Designing a minibinder against a Thalassospira thioesterase

This site on a thioesterase from Thalassospira poses two chemical problems at once. A strand offers backbone groups that need precisely placed hydrogen bond partners, while the helical surface beside it mixes aromatic rings with charged side chains. Here a 63-residue minibinder has to fit both.

The target sequence is: MAVFTYQQKVLFQHCDPAGIVFYPRYFEMVNATVEEWFDAVIGCGFPTMHGPMQAAVPTAGLTIAFTAPSMLGDQLEFRLEPMRIGRSSLELEIAAFAGDEQRLKTTVTLVFTKKGAGKSVAWPDDLRAKIEKEINQVVENNA

The starting binder is: SEEAERAAEKAARELTEQAVRAIKAGKDWRSWVYLLASKEPIDMPLFIEFLIEQLTAAMKAMQ

Here is the predicted structure of the unmutated complex.
């Protein structure tokens, strides 16, 4: 219950003609979960990040397993846990559930970038501190 | 930018090729494990746009 969650109802636009989620739409839902986590939990949503900060968190790596299909009308709960932070990187685990059934599990590695830098750059100290606080909470919850 | 667009398009093509290979091997692609590793950071919205376009075209071509 200390885990950040994002709710997504499966809409017609997410589905193939058989009413089953077309899997690239899950990437949209995963991305939305990450965006909302930065806004609601870290206090640095994408408008601030991409605008005044001229920064971004593109994906450097991703592993995803689709473990059961989702159907039109399903209520999906995406659960996000931050796992590890490096100098410029952040590893997140995200899983989607319909009730108690897991529908996907993904590990996403983000890197912090600034416009004009040409490469990833170190997390600003204030963002690192907020993210580390959340990672420490995850460790305590799983201990 | 042109670099971000190119990286996202390449990543989408690689994942589409993984899906096509799995389909040809008789696997249900919707239950697969995918690995995406990119030497360049990927903008997810661009990647998703390319993936939908490319995978839809690839699936249609196999019919």
């Amino acid at each position: 219950m200390a885990v950040f969650t994002y709710q997504q109802k499966v809409l017609f636009q997410h589905c193939d003609p058989a009413g089953i989620v077309f899997y690239p739409r899950y990437f949209e839902m995963v991305n939305a979960t990450v965006e909302e986590w930065f806004d609601a939990v870290i206090g640095c949503g994408f408008p601030t990040m991409h605008g005044p900060m001229q920064a971004a968190v593109p994906t450097a790596g991703l592993t995803i397993a689709f473990t059961a299909p989702s159907m039109l009308g399903d209520q999906l709960e995406f659960r996000l846990e931050p796992m590890r932070i490096g100098r410029s990187s952040l590893e997140l685990e995200i899983a989607a559930f319909a009730g108690d059934e897991q529908r996907l599990k993904t590990t996403v590695t983000l890197v912090f970038t600034k416009k004009g830098a040409g490469k990833s750059v170190a997390w600003p100290d204030d963002l690192r501190a907020k993210i580390e606080k959340e990672i420490n909470q995850v460790v305590e919850n799983n201990a | 930018s042109e670099e971000a667009e190119r990286a996202a398009e390449k990543a989408a093509r690689e994942l589409t090729e993984q899906a096509v290979r799995a389909i040809k091997a008789g696997k249900d692609w919707r239950s697969w494990v995918y690995l995406l590793a990119s030497k360049e950071p990927i903008d997810m919205p661009l990647f998703i746009e390319f993936l939908i376009e490319q995978l839809t075209a690839a699936m249609k071509a196999m019919q």

Structures and binding outcomes alike are computed predictions, not measurements. Each round makes one or two substitutions in the template, meaning the best design so far. At the outset, the binder's strand pairs with target L62 and I64, its second helix lies across target F22, Y23, P24 and F27, and its first helix reaches the same patch through L15.

Round one evaluates S31Y, in the binder's strand, and the variant is predicted to bind far more weakly than the template. The serine only grazes target F66. A tyrosine may be too bulky here, but the variant cannot be placed reliably on the target, so the cause is uncertain.

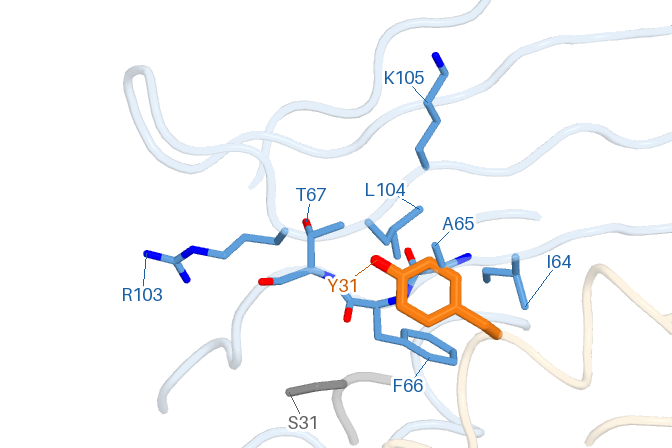
S31Y laid onto the earlier design's pose near target A65, F66 and T67, with the old side chain gray, the new one orange and target residues blue. Dashes in these pictures mark polar contacts in a single prediction; the discussion ignores those that don't recur across predictions.

Round two pairs I42T with F47M, and the predicted effect is strongly detrimental. In the template, loop residue I42 makes a backbone hydrogen bond with target T59, and F47 in the second helix rests against target F27. The variant has no dependable modelled position. Losing ring-to-ring packing could matter, as could a more polar loop, but the two cannot be separated.

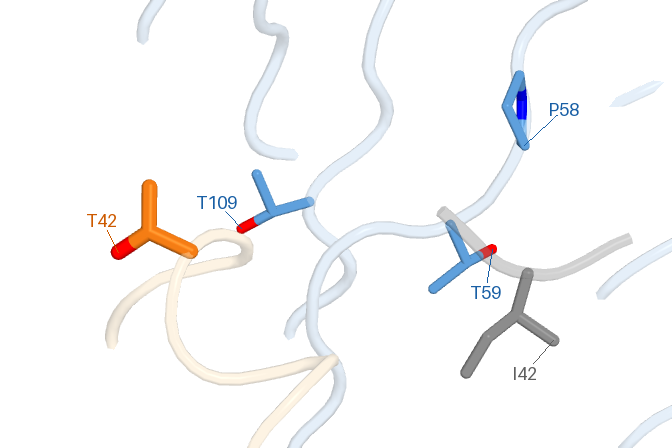
I42T laid onto the earlier design's pose, beside target P58, T59 and T109.

Round three puts Y34I and L36D in the strand, and in terms of predicted binding the pair is an improvement. Binder Y34 touches target Y23, I64 and F66 and bonds to the I64 backbone, whereas I34 lies against target T63. Binder L36 bonds to the target L62 backbone, whereas D36 only brushes target A60. The bonds to I64 and L62 pass to binder V33 and L35, so the pairing shifts by one residue. That alignment may suit the target better, though neither substitution can take the credit alone. Both enter the template.

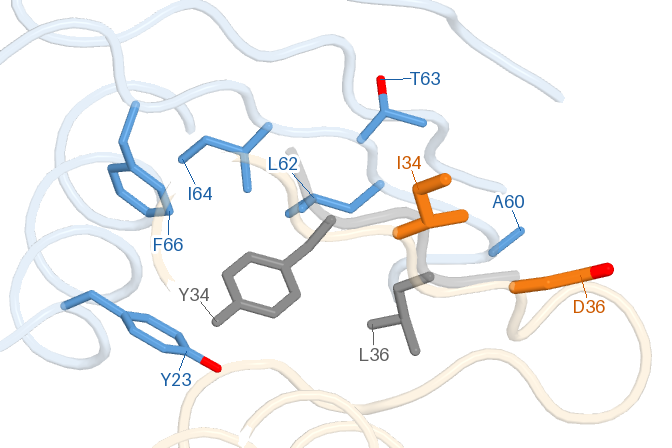
Y34I and L36D with target Y23, A60, L62, T63, I64 and F66.

With T56R in the second helix, the round four binder is expected to bind about as well as the template. Threonine hardly reaches target F22. Arginine lies against that ring but also brings its positive charge near target R25, so gain and cost may cancel. T56 stays.

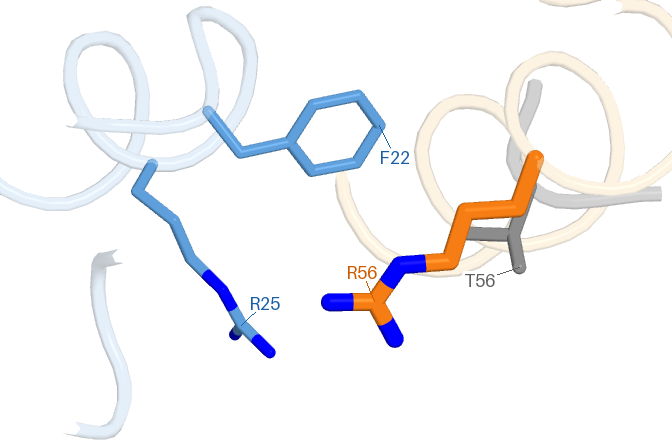
T56R beside target F22 and R25.

Round five evaluates S31H, and this binder is predicted to bind more weakly than the template. Serine and histidine make the same backbone hydrogen bond with target F66, so the contacts do not explain the loss. The template is unchanged.

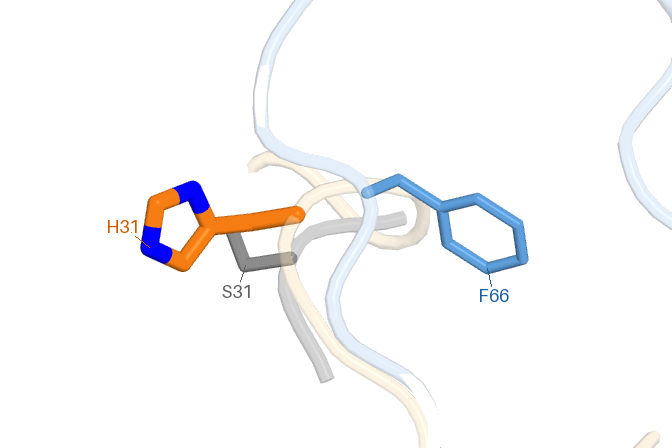
S31H beside target F66.

Round six combines L15V with S31H, and the computed verdict is beneficial. In the first helix, L15 rests on target F27, while the shorter valine just reaches target Y23. Binder position 31 trades its backbone bond for light contact with target I64, A65 and F66, and binder M44 and I52 lose touch with target F27 and R25, respectively. These thinner contacts do not account for the gain. Comparison with round five does show that L15V helps when histidine is present, and both substitutions are carried forward.

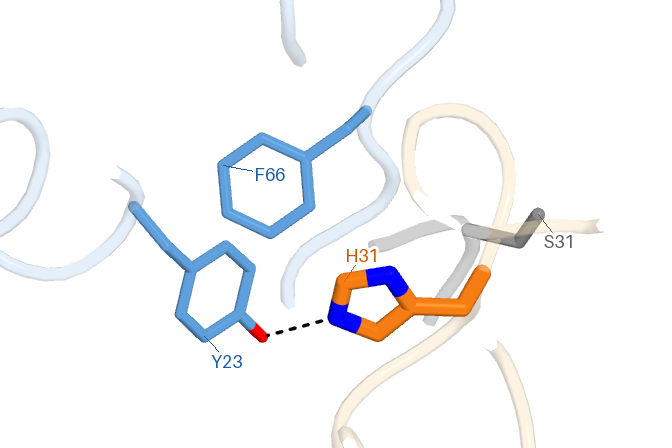
S31H with target Y23 and F66.

Round seven brings L35Y, a large step backward in predicted binding. The leucine's backbone bonds to target L62, whereas tyrosine packs against that residue instead, and binder A37 loses its backbone bond to target A60. Despite new contacts with target F22, F27 and F66 elsewhere, the large ring seems to disrupt the strand pairing. It is not kept.

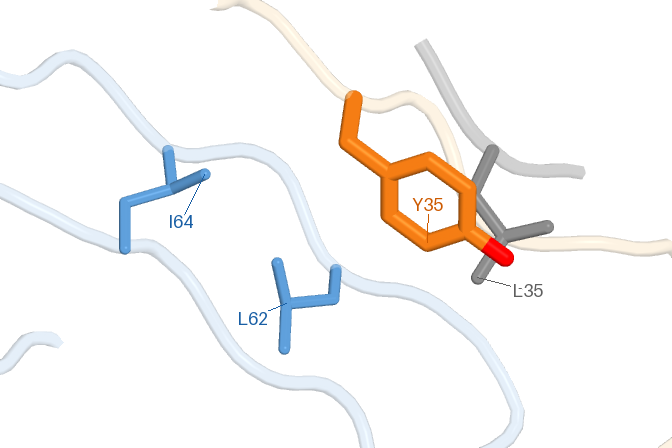
L35Y near target L62 and I64, with the old binder laid onto the new pose.

With W29G in the loop before the strand, the round eight binder is expected to bind better. Tryptophan only skims target F66, while glycine makes a backbone hydrogen bond with target A68. Binder A19 and L35 gain packing against target Y23 and L62, respectively, and binder V33 shifts its packing from target I64 to F66. Glycine's small size and flexibility probably let the loop approach and extend the pairing. G29 joins the template.

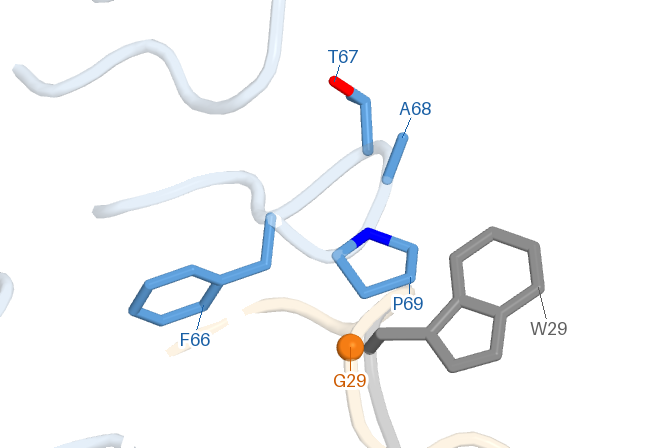
W29G with target F66, T67, A68 and P69.

Round nine evaluates I48Y, which is predicted to bind far more weakly than the template. From the second helix, I48 sits against target F27 and E28. The tyrosine variant yields no trustworthy placement, perhaps because a long, rigid ring cannot fit where the helices meet. I48 stays.

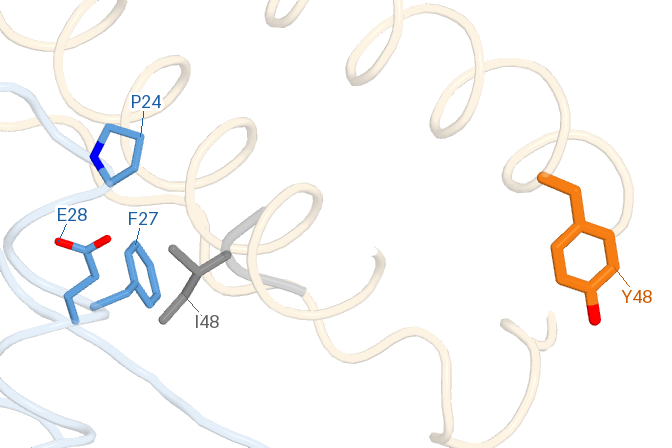
I48Y laid onto the earlier design's pose, by target P24, F27 and E28.

Round ten tests H31V with I52M, and the computed verdict is strongly detrimental. In the current template, H31 packs against target Y23 and F66, hydrogen bonds to Y23 and pairs with the F66 backbone. Valine keeps all of this except the bond to Y23. In the second helix, methionine keeps the isoleucine's contacts with target F22 and P24 and adds R25. Among other shifts, binder G29 loses its bond to target A68. The missing hydrogen bonds are a plausible cause, but either substitution could be responsible, and both are dropped.

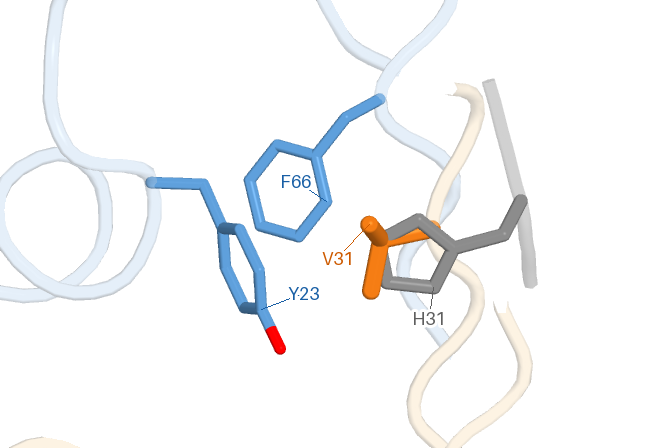
H31V with target Y23 and F66.

Round eleven joins I48Y to I52V, and for predicted binding this is a long step back. The template's two isoleucines cover target F22, P24, F27 and E28, while the variant finds no convincing position. I48Y alone does similar damage in round nine, so this says little about valine. Neither is kept.

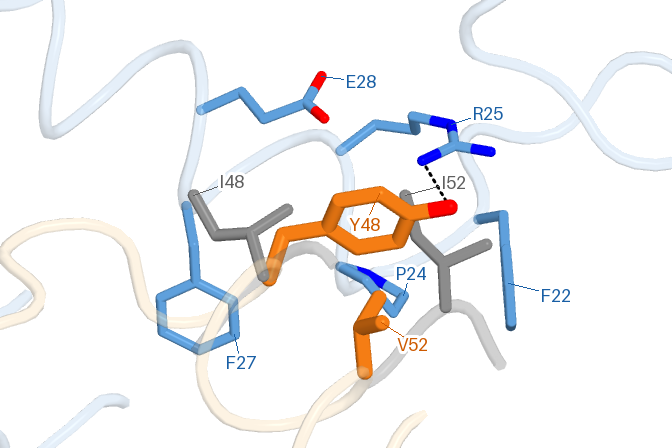
I48Y and I52V with target F22, P24, R25, F27 and E28.

With A19I in the first helix, the round twelve binder is expected to bind better. Both side chains touch target Y23, but the larger isoleucine may cover the ring more fully. The binder's G29 backbone also gains a hydrogen bond to that tyrosine, although binder V15 loses contact with it and binder L35 stops packing against target L62. I19 enters the template.

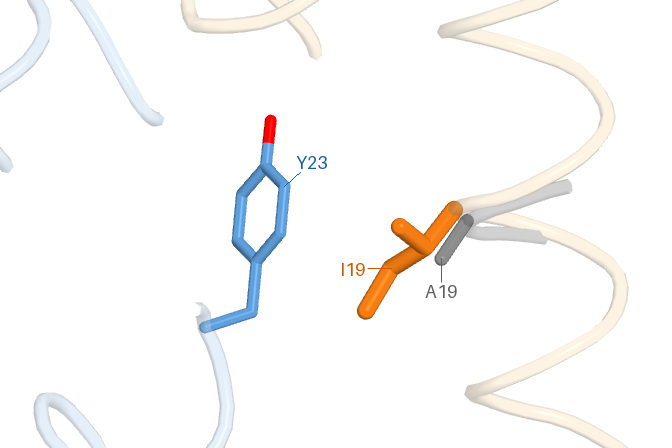
A19I beside target Y23.

Round thirteen evaluates L51K with L55A, and predicted binding is far weaker. These second-helix leucines together cover target F22, Y23, P24 and F27, and without them the binder cannot be positioned with confidence. Lysine would bring a charge to a greasy patch and alanine would leave part of it bare, so both may contribute. The leucines stay.

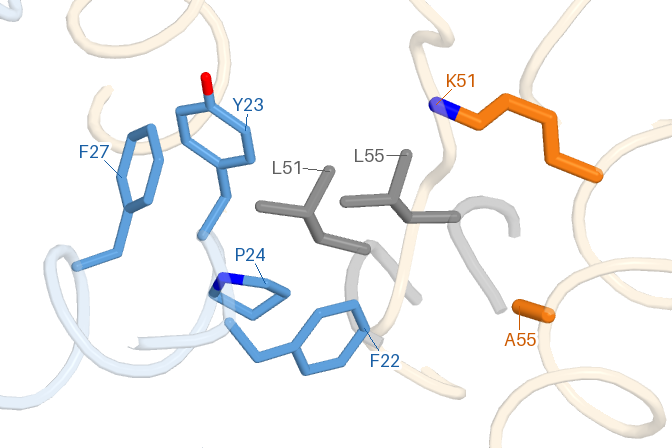
L51K and L55A laid onto the earlier design's pose, over target F22, Y23, P24 and F27.

Round fourteen tries L35I, and the predicted effect is inconsequential. Isoleucine preserves the backbone bond with target L62 and adds side-chain contact with it. Either aliphatic residue appears compatible with the pairing, and the template keeps leucine.

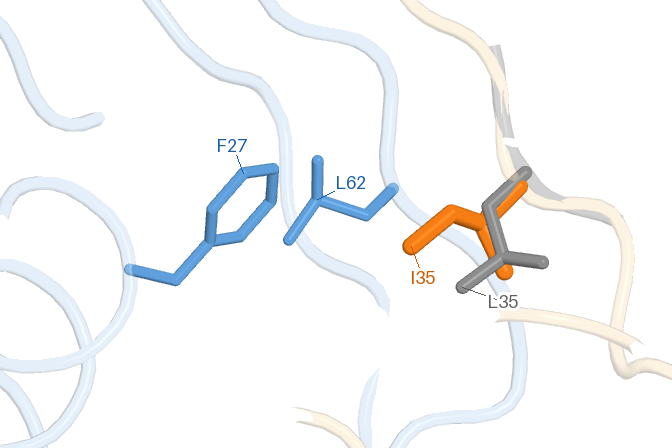
L35I with target F27 and L62.

Round fifteen combines L35K and L55F, a large setback in predicted binding. Phenylalanine touches target F22, Y23 and P24 just as leucine does, but lysine loses the bond to target L62 and makes no lasting contact. Binder W32 now pairs with target I64, while binder G29 and H31 lose their bonds to target Y23, and G29 its bond to target A68. This suggests a slipped strand, though the bulkier helix residue may share the blame. Neither is carried forward.

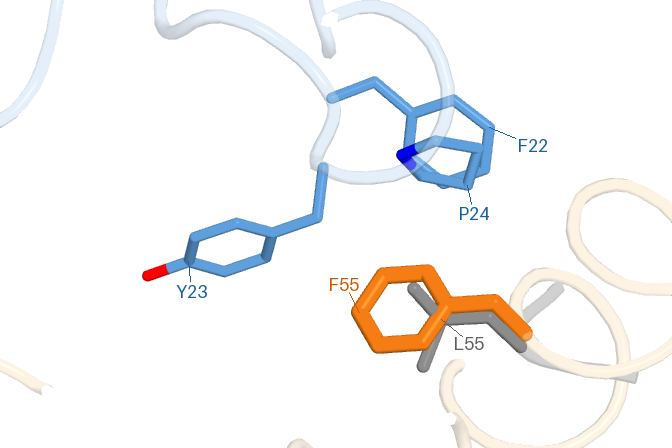
L55F with target F22, Y23 and P24.

With L51Y in place, the round sixteen binder is expected to bind less well. Tyrosine keeps the leucine's contacts with target P24 and F27 and also reaches target Y23, which loses its hydrogen bond with binder H31. The added ring may disturb that arrangement, and a new contact between binder I34 and target T63 apparently does not compensate. L51 stays.

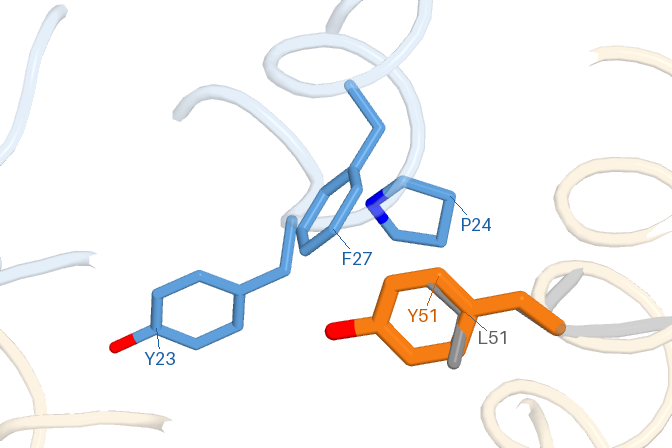
L51Y with target Y23, P24 and F27.

The best design overall is the template from round twelve. It carries L15V, A19I, W29G, S31H, Y34I and L36D, has a confidently modelled interface, and is predicted to bind far better than the start.

Its sequence is: SEEAERAAEKAAREVTEQIVRAIKAGKDGRHWVILDASKEPIDMPLFIEFLIEQLTAAMKAMQ

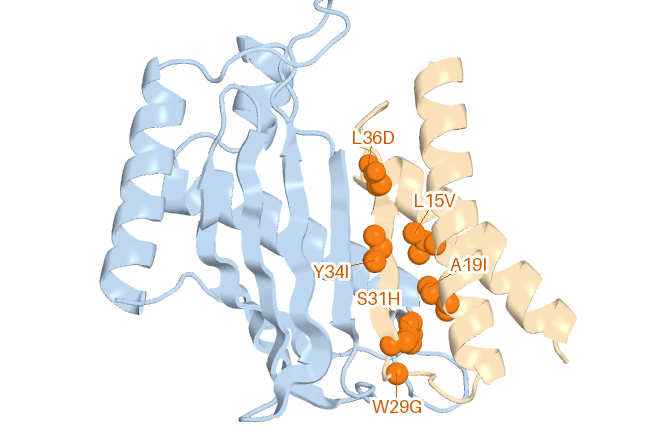
The final complex, with the target pale blue, the binder pale orange and side chains that differ from the start as orange spheres.

Against this target, the predictions favor a long run of backbone hydrogen bonds. Binder G29 pairs with target T67 and A68; binder H31, V33 and L35 with target F66, I64 and L62, respectively; binder A37 and S38 with target A60; and binder I42 with target T59. This run does best with glycine at binder position 29, the I34 and D36 pair, and leucine or isoleucine at 35. Around target Y23, the favored design offers both nonpolar cover, from I19, and hydrogen bonds, from D28, the G29 backbone and H31, with the histidine accompanied by a small valine at 15.

On the target's helical patch, the predictions favor a hydrophobic binder face, with aromatic F47 beside aliphatic I48, L51, I52 and L55. They disfavor tyrosine at binder positions 31, 35, 48 and 51, as well as the paired substitutions that put lysine at 35 or 51. Extra side-chain contact appears to be a poor trade when it costs the hydrogen bonds along the target's strand or around its Y23.